The starting design is an antibody Fv directed at a bacterial DUF6194 domain-containing protein, where it sits across several loops and a few strand residues. All structures and binding outcomes described here are computed, and none comes from an experiment.

Target: MAVFLRGVYESEESNLHGDSYFFYDPERKFPFATLLTSNAHDQASDLDRPGVFRLNIGVGSDTYHSMFGQQPPFPRDGGIVNTGHDFTALDQIMPHPVYAAMSWVCVLNPGEATLEAVKRLLAEAYELDVKKHAERKARGGS

Starting design: VH: QVQLQESGPGLVAPSQSLSITCTVSGFLLSIHDMNWVRQPPGKGLEWLGMILLLGLAYYNSALKSRLSISKDNSKSQVFLKMNSLHTDDTARYYCARTDFGAMAYWGQGTTLTVSS VL: DIVLTQSPASLSASVGETVTITCRASGNIKKYLAWYQQKQGKSPQLLVYYASKLADGVPSRFSGSGSGTQYSLKINSLQPEDFGSYYCQHLGNSSATFGGGTKLEIK

Predicted starting complex, target first:
């Protein structure tokens, strides 16, 4: 976790339950990763379990594709993607239950099986956010 | 201090389009989901749609074909567009921020009248 | 789509009485239900979220309960400022809906 916080801005503004939002941008407009500890945003992962959290990571489309194949469409009326994953499983990197179409992935309580891969994914997400920030500034800040 | 303020045209003719802007302060749109809700005169609350923190929007199924919700995190603004207005669309329009699965903060609302 | 049926549609009660408003969901909403108060000419204000959790600043005479498809809001020892309209609301992952409302008048 400490490695993931260097050179980033964190916000806990809405957070009575320990949610964290990670940004390259000091104005905190576009997160590259989030850490959620409750069902406040979605109910896919049953985050009301004590000690359970979901780390969500915005990776590149090629990285997503190498792990899971083609991105699914955005969820329709059900609110979660149909990828066949158990989104309540711990220590397993999965498509994000809502944002997989944007190449977001997730993992609950990363540990021995996933921690090294998670560190690489976080580093990639950070670098992508740096690049997108530079592109937004070049276009006049949209 | 969390603030939300809606602004819109006030009066619009039938068949025209509505654009309403919700301007927020005291929080980041990048980490909060936002909702649009309306209330016809003397009637109850009707949810129109939401926009999630990363920009994915969902709509009331009965109105989906006429609605578009977007935002600009840099300007702290959320936008509601509604096409093909009817007199039944006369209502007070609110934006609201989600906290813990509920709409904890509301704007004051802006009134839209659809009339010839 | 979840439908919320709120009852009663209106009710009158005296200061000091206890009242209960109910909200029935067309399917299991797993306690993702909120209650709002709206006074005449004002925006709605959150009272209760997650079926039973009181929002900041809400007096303890308000309480919510329920699970599954059946939920209620209870107001103990009514005060003059409690009159107005009350709404239940479900917010799911991709949709929301409001109950039809309850108008509370103080005698």
């Amino acid at each position: 976790m400490a490695v993931f916080l260097r050179g980033v801005y964190e916000s806990e503004e809405s957070n009575l339950h320990g949610d964290s939002y990670f940004f390259y941008d000091p104005e905190r407009k576009f997160p590259f990763a989030t850490l959620l500890t409750s069902n406040a945003h979605d109910q896919a992962s049953d985050l009301d379990r004590p000690g359970v959290f979901r780390l969500n990571i915005g990776v590149g489309s090629d990285t997503y594709h190498s792990m899971f194949g083609q991105q699914p469409p955005f969820p329709r009326d059900g609110g979660i993607v149909n990828t066949g994953h158990d989104f309540t499983a711990l220590d397993q990197i999965m498509p994000h239950p809502v944002y997989a179409a944007m190449s977001w992935v997730c993992v609950l309580n990363p540990g021995e099986a996933t921690l090294e891969a998670v560190k690489r994914l976080l580093a990639e997400a950070y670098e992508l956010d740096v690049k997108k920030h530079a592109e937004r500034k070049a276009r006049g800040g949209s | 201090q969390v603030q939300l303020q809606e602004s819109g045209p006030g009066l619009v003719a039938p068949s025209q389009s509505l654009s309403i802007t919700c301007t927020v302060s005291g929080f980041l749109l990048s980490i909060h989901d936002m909702n649009w809700v309306r209330q016809p005169p003397g009637k109850g609350l009707e949810w129109l749609g939401m926009i999630l923190l990363l920009g994915l929007a969902y709509y009331n199924s009965a109105l989906k074909s006429r609605l578009s919700i977007s935002k600009d995190n840099s300007k702290s603004q959320v936008f509601l567009k509604m096409n093909s207005l009817h007199t039944d669309d006369t209502a007070r329009y609110y934006c609201a921020r989600t906290d813990f699965g509920a709409m904890a903060y509301w704007g004051q609302g802006t009134t839209l009248t659809v009339s010839s | 789509d979840i439908v919320l049926t709120q009852s009663p549609a209106s009710l009158s009660a005296s200061v000091g009485e206890t009242v209960t408003i109910t909200c029935r969901a067309s399917g299991n909403i797993k306690k993702y239900l909120a209650w709002y108060q709206q006074k005449q000419g004002k925006s709605p204000q959150l009272l209760v979220y997650y079926a039973s959790k009181l929002a900041d600043g809400v007096p303890s005479r308000f309480s919510g309960s329920g699970s599954g498809t059946q939920y209620s809001l209870k107001i103990n020892s009514l005060q003059p400022e409690d009159f107005g309209s009350y709404y239940c609301q479900h917010l799911g992952n991709s949709s929301a809906t409001f109950g039809g409302g309850t108008k509370l008048e103080i005698k």

Binder residues carry H: for the heavy chain or L: for the light chain, and target residues have no prefix. Numbering is sequential along each chain.

The heavy chain supplies most of the interface. In CDR-H1, H:Ser30 hydrogen-bonds to the backbone of Arg28, while H:Ile31 lies against Glu13, Tyr21 and Phe23. In CDR-H2, H:Leu54 nestles among Pro31, Tyr99, Met102 and Trp104, with H:Leu52 and H:Leu56 also meeting Tyr99. CDR-H3 reaches Leu16 and His17 through H:Phe100, and the light chain engages Gln43 and its neighbors through L:Tyr32 and L:Asn93.

## Mutant 1: H:I31T and H:G101T

Threonine replaces both H:Ile31, which rests on Tyr21 and Phe23, and H:Gly101, which grazes Ala40. Predicted affinity decreases sharply, and the mutant has no reliable placement on the target. A smaller, more polar side chain may cover the aromatic rings poorly, although either replacement could be responsible.

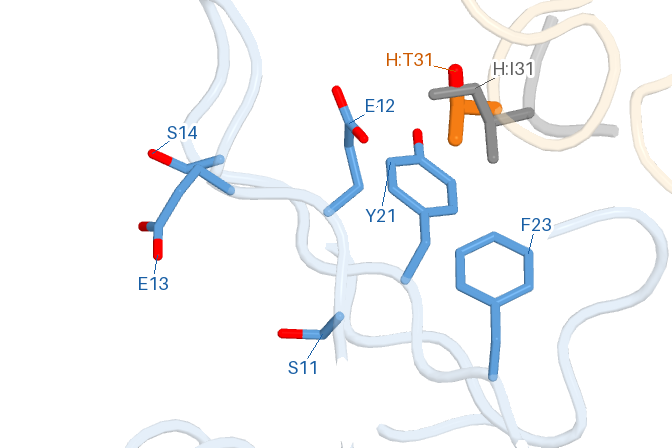
H:I31T beside Glu13, Tyr21 and Phe23, with the old side chain gray, the new one orange and target residues blue. These views use one predicted model apiece and draw its polar contacts as dashes; the text goes by what most predictions agree on, which may be fewer bonds.

## Mutant 2: H:Y58E and L:S94N

H:Tyr58 and L:Ser94, both in light contact with Arg76 and Gly79, become glutamate and asparagine. The result is a far poorer predicted binder than the starting design. Its binding mode is uncertain, but trading an aromatic ring for a negative charge may be costly beside a loop that carries Asp77.

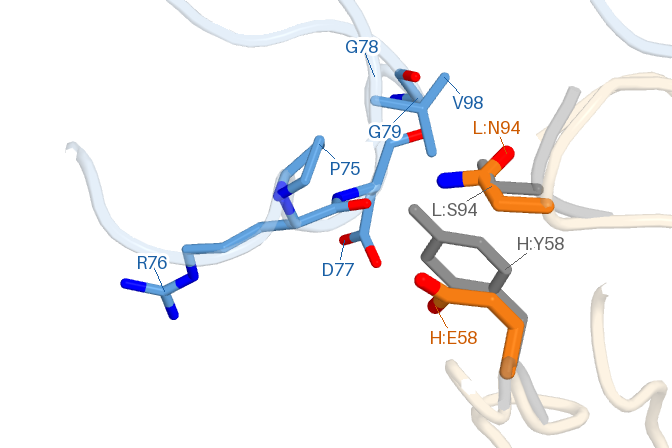
H:Y58E and L:S94N laid onto the earlier pose, near Pro75, Arg76, Asp77 and Gly79.

## Mutant 3: L:G92Y and L:S94T

In CDR-L3, tyrosine replaces L:Gly92, which only brushes Gln43, and threonine replaces L:Ser94, at the edge of Arg76, Gly78 and Gly79. The pair is predicted to stabilize the complex, and this becomes the best design so far.

L:Tyr92 lies against Gln43, and L:Thr94 hydrogen-bonds to the Gly78 backbone. Further bonds link H:Tyr58 to the Pro75 backbone and the L:Asn93 backbone to Gln43. The ring plausibly offers glutamine a surface that glycine cannot, though the new bonds may matter as much.

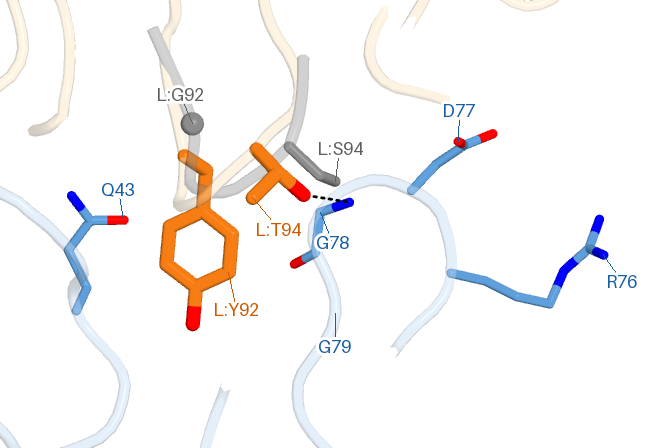
L:G92Y and L:S94T with Gln43 and the loop from Arg76 to Gly79.

## Mutant 4: H:S30D and L:Y92L

Aspartate takes the place of H:Ser30, which bonds to the Arg28 backbone and touches Lys29, while leucine replaces L:Tyr92 against Gln43. This mutant is expected to be a much weaker binder, and no dependable pose emerges. Despite the basic residues nearby, aspartate may fit badly because it cannot donate a hydrogen bond as serine does.

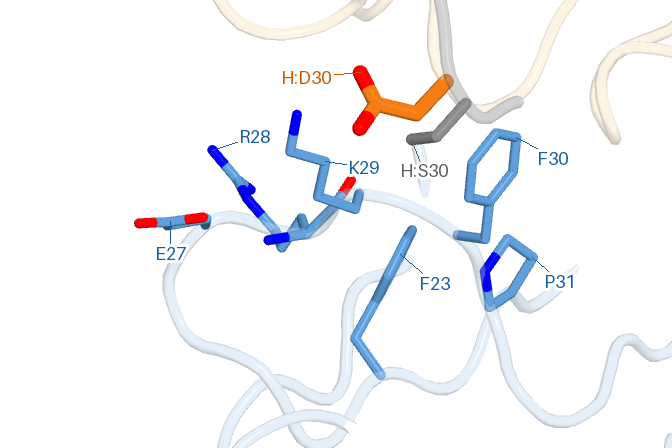
H:S30D near Phe23, Glu27, Arg28 and Lys29.

## Mutant 5: H:L56T and H:Y58L

Two CDR-H2 residues change: H:Leu56, which contacts Phe74 and Tyr99, and H:Tyr58, which bonds to the Pro75 backbone. The replacements are expected to hurt greatly. The complex cannot be modelled with confidence, but leucine lacks the hydroxyl for that bond, and threonine probably offers the two rings less nonpolar surface.

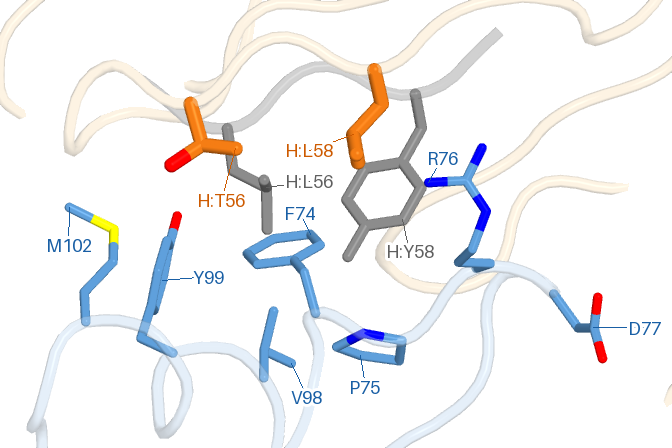
H:L56T and H:Y58L beside Phe74, Pro75 and Tyr99.

## Mutant 6: H:I31T and L:Y92G

H:Ile31, which contacts Tyr21 in the best design so far, becomes threonine, and L:Tyr92, the partner of Gln43, returns to glycine. A large decrease in predicted affinity follows.

H:Thr31 still meets Tyr21 and Phe23, and its backbone bonds to Tyr21. L:Gly92, however, hardly reaches Gln43, and the L:Asn93 backbone loses its bond to that residue. The visible losses suggest that the tyrosine matters, without clearing the threonine.

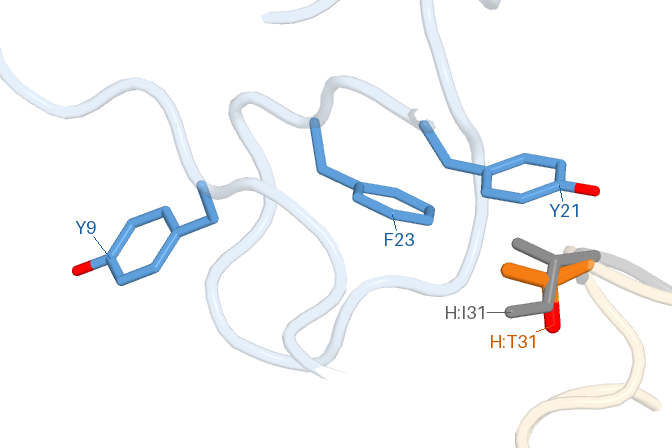
H:I31T with Tyr9, Tyr21 and Phe23.

## Mutant 7: H:I31G and L:Y92F

Here H:Ile31 gives up the side chain that touches Tyr21, and L:Tyr92, against Gln43, gives up only its hydroxyl. Together the changes are predicted to destabilize the complex severely, leaving its geometry unresolved. Glycine is the more drastic change, removing hydrophobic surface and perhaps loosening CDR-H1, but a role for the hydroxyl remains possible.

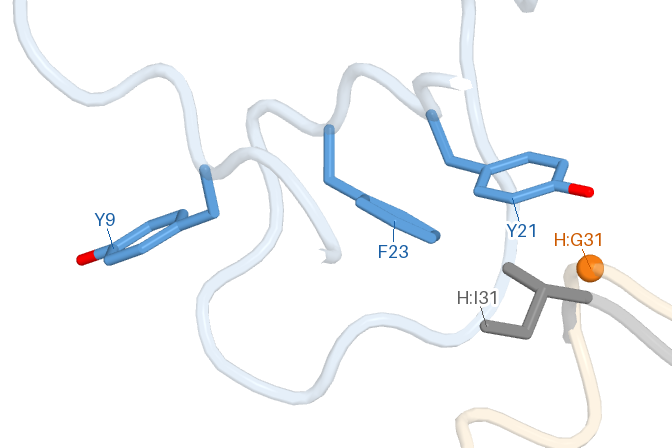
H:I31G facing Tyr9, Tyr21 and Phe23.

## Mutant 8: H:L56P and H:M103T

Proline replaces H:Leu56 against Phe74 and Tyr99, and threonine replaces H:Met103, a CDR-H3 residue with no persistent target contact. Predicted affinity increases, and both replacements join the best design so far.

H:Pro56 keeps both aromatic partners and also reaches Met102. Proline often sits well on aromatic rings, and its restricted backbone may steady the loop. H:Thr103 makes no lasting contact either, so any contribution from it is presumably indirect.

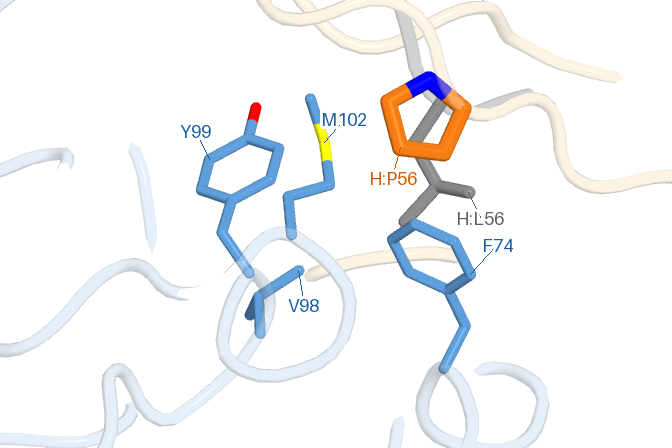
H:L56P among Phe74, Val98, Tyr99 and Met102.

## Mutant 9: H:P56L and L:Y92G

Two starting residues return, displacing H:Pro56 from Phe74, Tyr99 and Met102, and L:Tyr92 from Gln43 and Gly78. This is a much poorer predicted binder.

Leucine retains the aromatic contacts, but both it and H:Leu54 now miss Met102, and H:Gly101 loses a backbone bond with Ala40. As in mutant 6, glycine scarcely meets Gln43 and the L:Asn93 backbone bond disappears, which suggests that the tyrosine supports its neighbor.

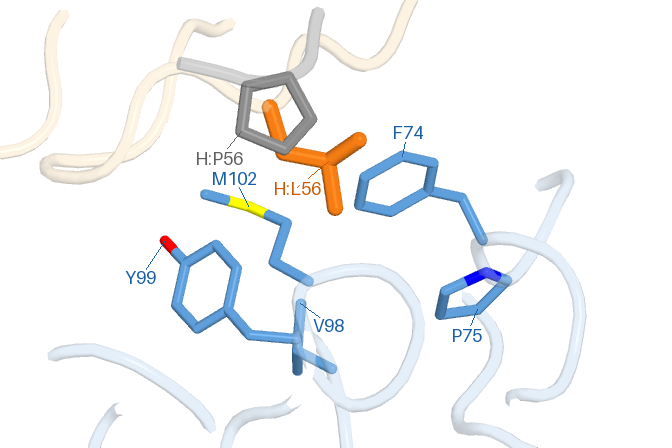
H:P56L near Phe74, Pro75, Tyr99 and Met102.

## Mutant 10: H:S30V and H:F100I

Branched nonpolar residues replace H:Ser30, bonded to the Arg28 backbone, and H:Phe100, resting on His17. Predicted affinity decreases steeply.

H:Ile100 preserves the His17 contact, whereas H:Val30 leans on Phe23 and has no hydroxyl to offer Arg28. Hydrogen bonds to Ala40, Pro75 and Gly78 also vanish, so the serine may help to align the wider interface.

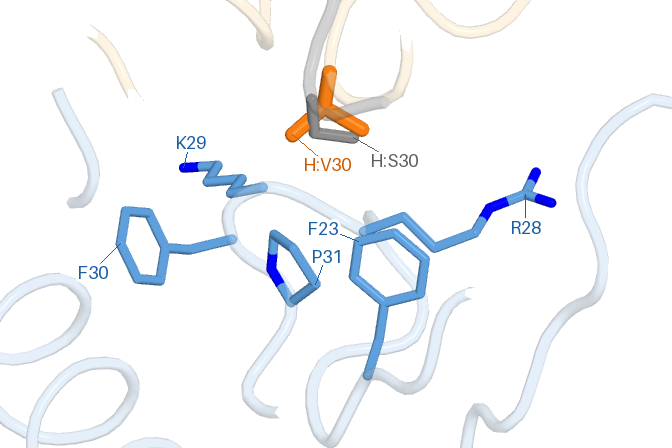
H:S30V with Phe23, Arg28 and Lys29.

## Mutant 11: H:P56L and L:S95L

Leucine replaces both H:Pro56, against Phe74, Tyr99 and Met102, and L:Ser95, against Asp77. Predicted affinity is essentially unchanged, and neither replacement is kept.

H:Leu56 exchanges Met102 for Val98, and L:Leu95 stays on Asp77. H:His32 gains a hydrogen bond to Glu13, while those to Ala40, Pro75 and Gly78 are lost. Unless L:Leu95 compensates, leucine seems acceptable at H:56, pointing to L:Y92G as the main liability in mutant 9.

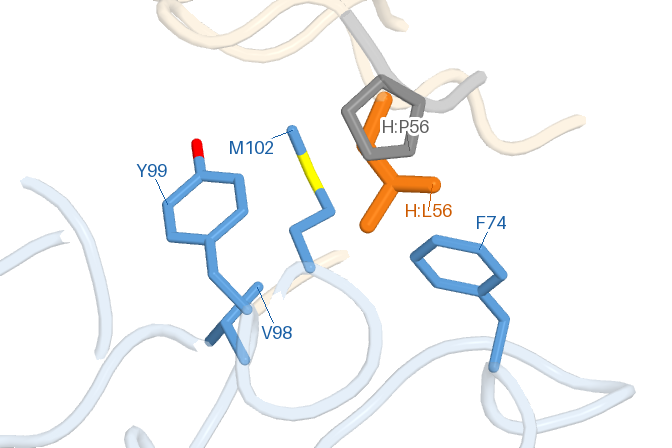
H:P56L beside Phe74, Val98, Tyr99 and Met102.

## Mutant 12: H:G101T and L:T94S

H:Gly101, which shares a backbone hydrogen bond with Ala40, becomes threonine, and L:Thr94, bonded to the Gly78 backbone, reverts to serine. The mutant is expected to be a stronger binder and becomes the best design so far.

Both new residues touch the target only lightly, and both bonds are gone, as is that of H:Tyr58 to Pro75. Meanwhile L:Asn93 gives up its bonds to Gln43 and settles against Gly79, pairing backbone to backbone. This may seat CDR-L3 better, but the contacts do not fully explain the gain.

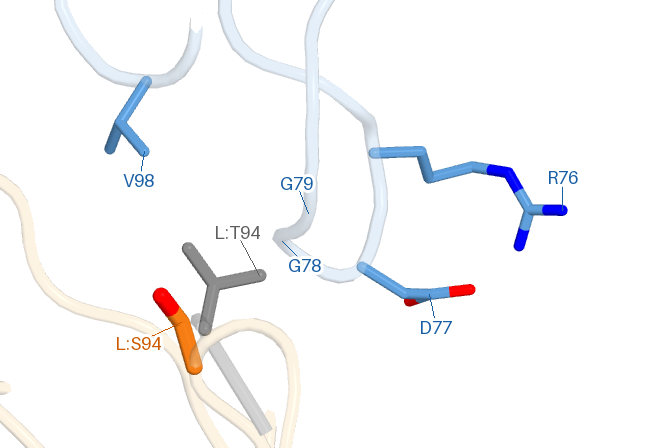
L:T94S alongside Arg76, Asp77, Gly78 and Gly79.

## Mutant 13: H:R97D and H:F100R

In CDR-H3, aspartate replaces H:Arg97, which skirts Glu13 and Ser14, and arginine replaces H:Phe100, now on Leu16. The combination is expected to hurt.

H:Arg100 contacts and hydrogen-bonds to Ala40 and His41, but H:Asp97 has no stable target partner, and L:Asn93 loses its bond with Gly79. The new polar contacts perhaps fail to repay the loss of hydrophobic contact at Leu16, and reversing a charge at the loop's base may alter its shape.

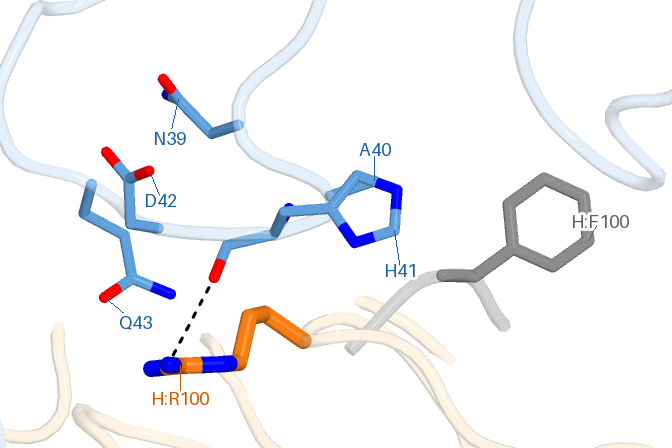
H:F100R near Asn39, Ala40 and His41, with the old binder laid onto the new pose.

## Mutant 14: H:S30N and H:I31M

Adjacent CDR-H1 residues change together: H:Ser30, which holds the Arg28 backbone, and H:Ile31, which covers Tyr21 and Phe23. The mutant is a far poorer predicted binder, with no trustworthy pose. Asparagine is still polar and methionine still hydrophobic, so size and shape probably matter at one or both sites.

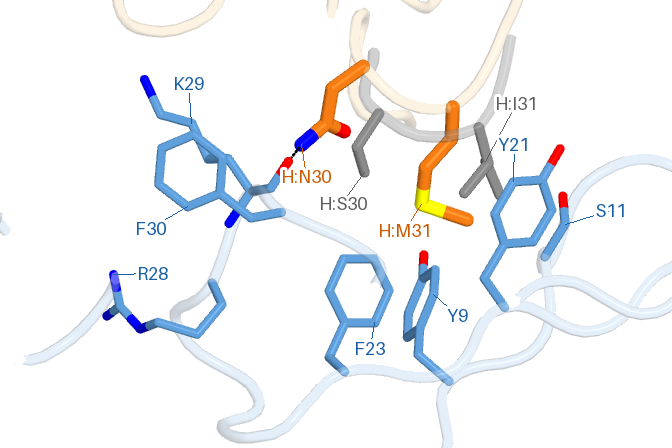
H:S30N and H:I31M with Tyr21, Phe23, Arg28 and Lys29.

## Mutant 15: H:S30R and H:P56V

Arginine replaces H:Ser30 beside Arg28 and Lys29, and valine replaces H:Pro56 on Phe74 and Tyr99. The pair is predicted to destabilize the complex greatly.

Valine keeps both aromatic contacts. H:Arg30 meets Phe23 and Arg28, but lacks the backbone bond and brings two positive charges close together. The binder shifts, separating H:Leu28 from Arg28 and H:Ser74 from Lys29. Bulk and repulsion at H:30 are the likelier causes.

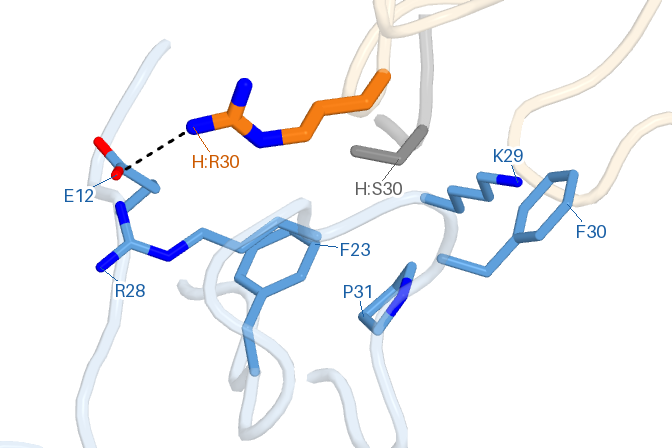
H:S30R next to Phe23, Arg28 and Lys29.

## Mutant 16: L:Y49G and L:S94G

Glycine replaces L:Tyr49, a framework residue without regular target contact, and L:Ser94, which brushes Gly78 and Gly79. Predicted affinity decreases. The contacts reveal little, since L:Gly49 does not engage the target and L:Gly94 still grazes Gly78. Removing the side chains may weaken internal support for the binding loops.

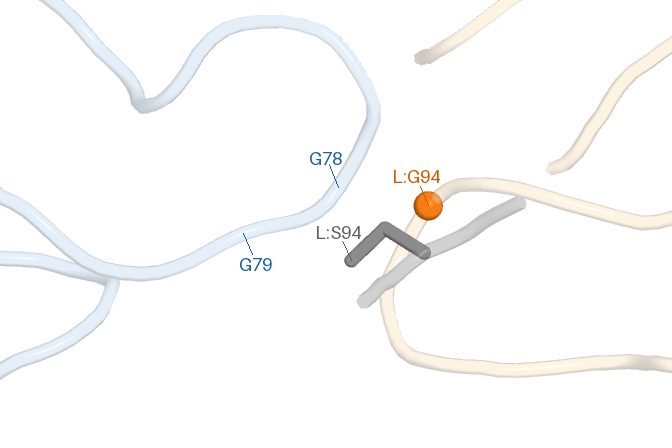
L:S94G beside Gly78 and Gly79.

## Mutant 17: H:S30V and L:N93S

H:Ser30, bonded to the Arg28 backbone, becomes valine, and L:Asn93, paired with Gly79, becomes serine. A much weaker binder is expected.

Valine again turns to Phe23, the L:Ser93 backbone bonds to Gln43 instead of Gly79, and H:Phe100 leaves Leu16. Since H:S30V fares badly with two different partners, the missing serine hydroxyl is a plausible common cause.

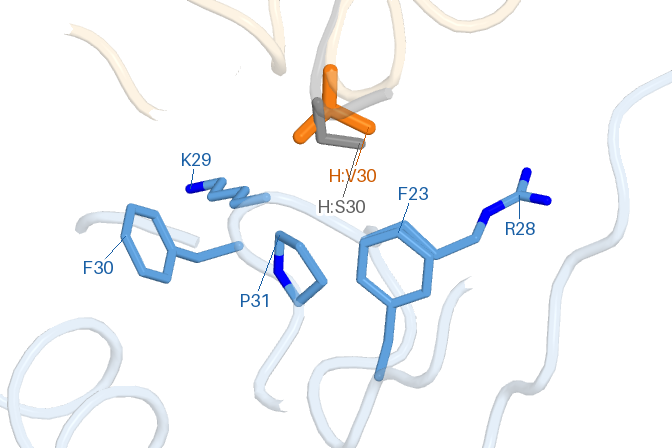
H:S30V among Phe23, Arg28, Lys29 and Pro31.

## The final design

The best design overall is mutant 12, a far better predicted binder than the starting design, with a confidently modelled interface. It carries H:L56P, H:G101T, H:M103T and L:G92Y.

Final design: VH: QVQLQESGPGLVAPSQSLSITCTVSGFLLSIHDMNWVRQPPGKGLEWLGMILLLGPAYYNSALKSRLSISKDNSKSQVFLKMNSLHTDDTARYYCARTDFTATAYWGQGTTLTVSS VL: DIVLTQSPASLSASVGETVTITCRASGNIKKYLAWYQQKQGKSPQLLVYYASKLADGVPSRFSGSGSGTQYSLKINSLQPEDFGSYYCQHLYNSSATFGGGTKLEIK

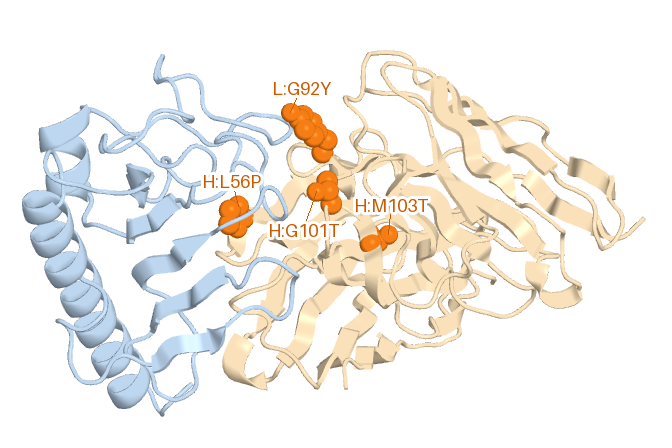
The final complex, with the target pale blue, the binder pale orange and side chains that differ from the start as orange spheres.

Because the replacements come in pairs, preferences at single positions are inferences. In CDR-H1, the predictions favor a small hydrogen-bond donor, H:Ser30, at the Arg28 backbone, and a branched hydrophobic residue, H:Ile31, over Tyr21 and Phe23. In CDR-H2, they favor proline or possibly leucine at H:56 against Phe74 and Tyr99, and tyrosine at H:58 beside Asp77 and Gly78. H:Leu52 and H:Leu54, never varied, complete the nonpolar patch around Tyr99. Elsewhere, the favored arrangement has H:Phe100 on Leu16, L:Tyr92 on Gln43 and L:Asn93 paired with Gly79.

The predictions disfavor larger, charged or nonpolar residues at H:30, departures from isoleucine at H:31, and loss of the aromatic rings at H:58, H:100, L:49 and L:92. Extra hydrogen bonds are no dependable guide by themselves: this target appears to reward close nonpolar fit held in register by a few well-placed bonds to its backbone.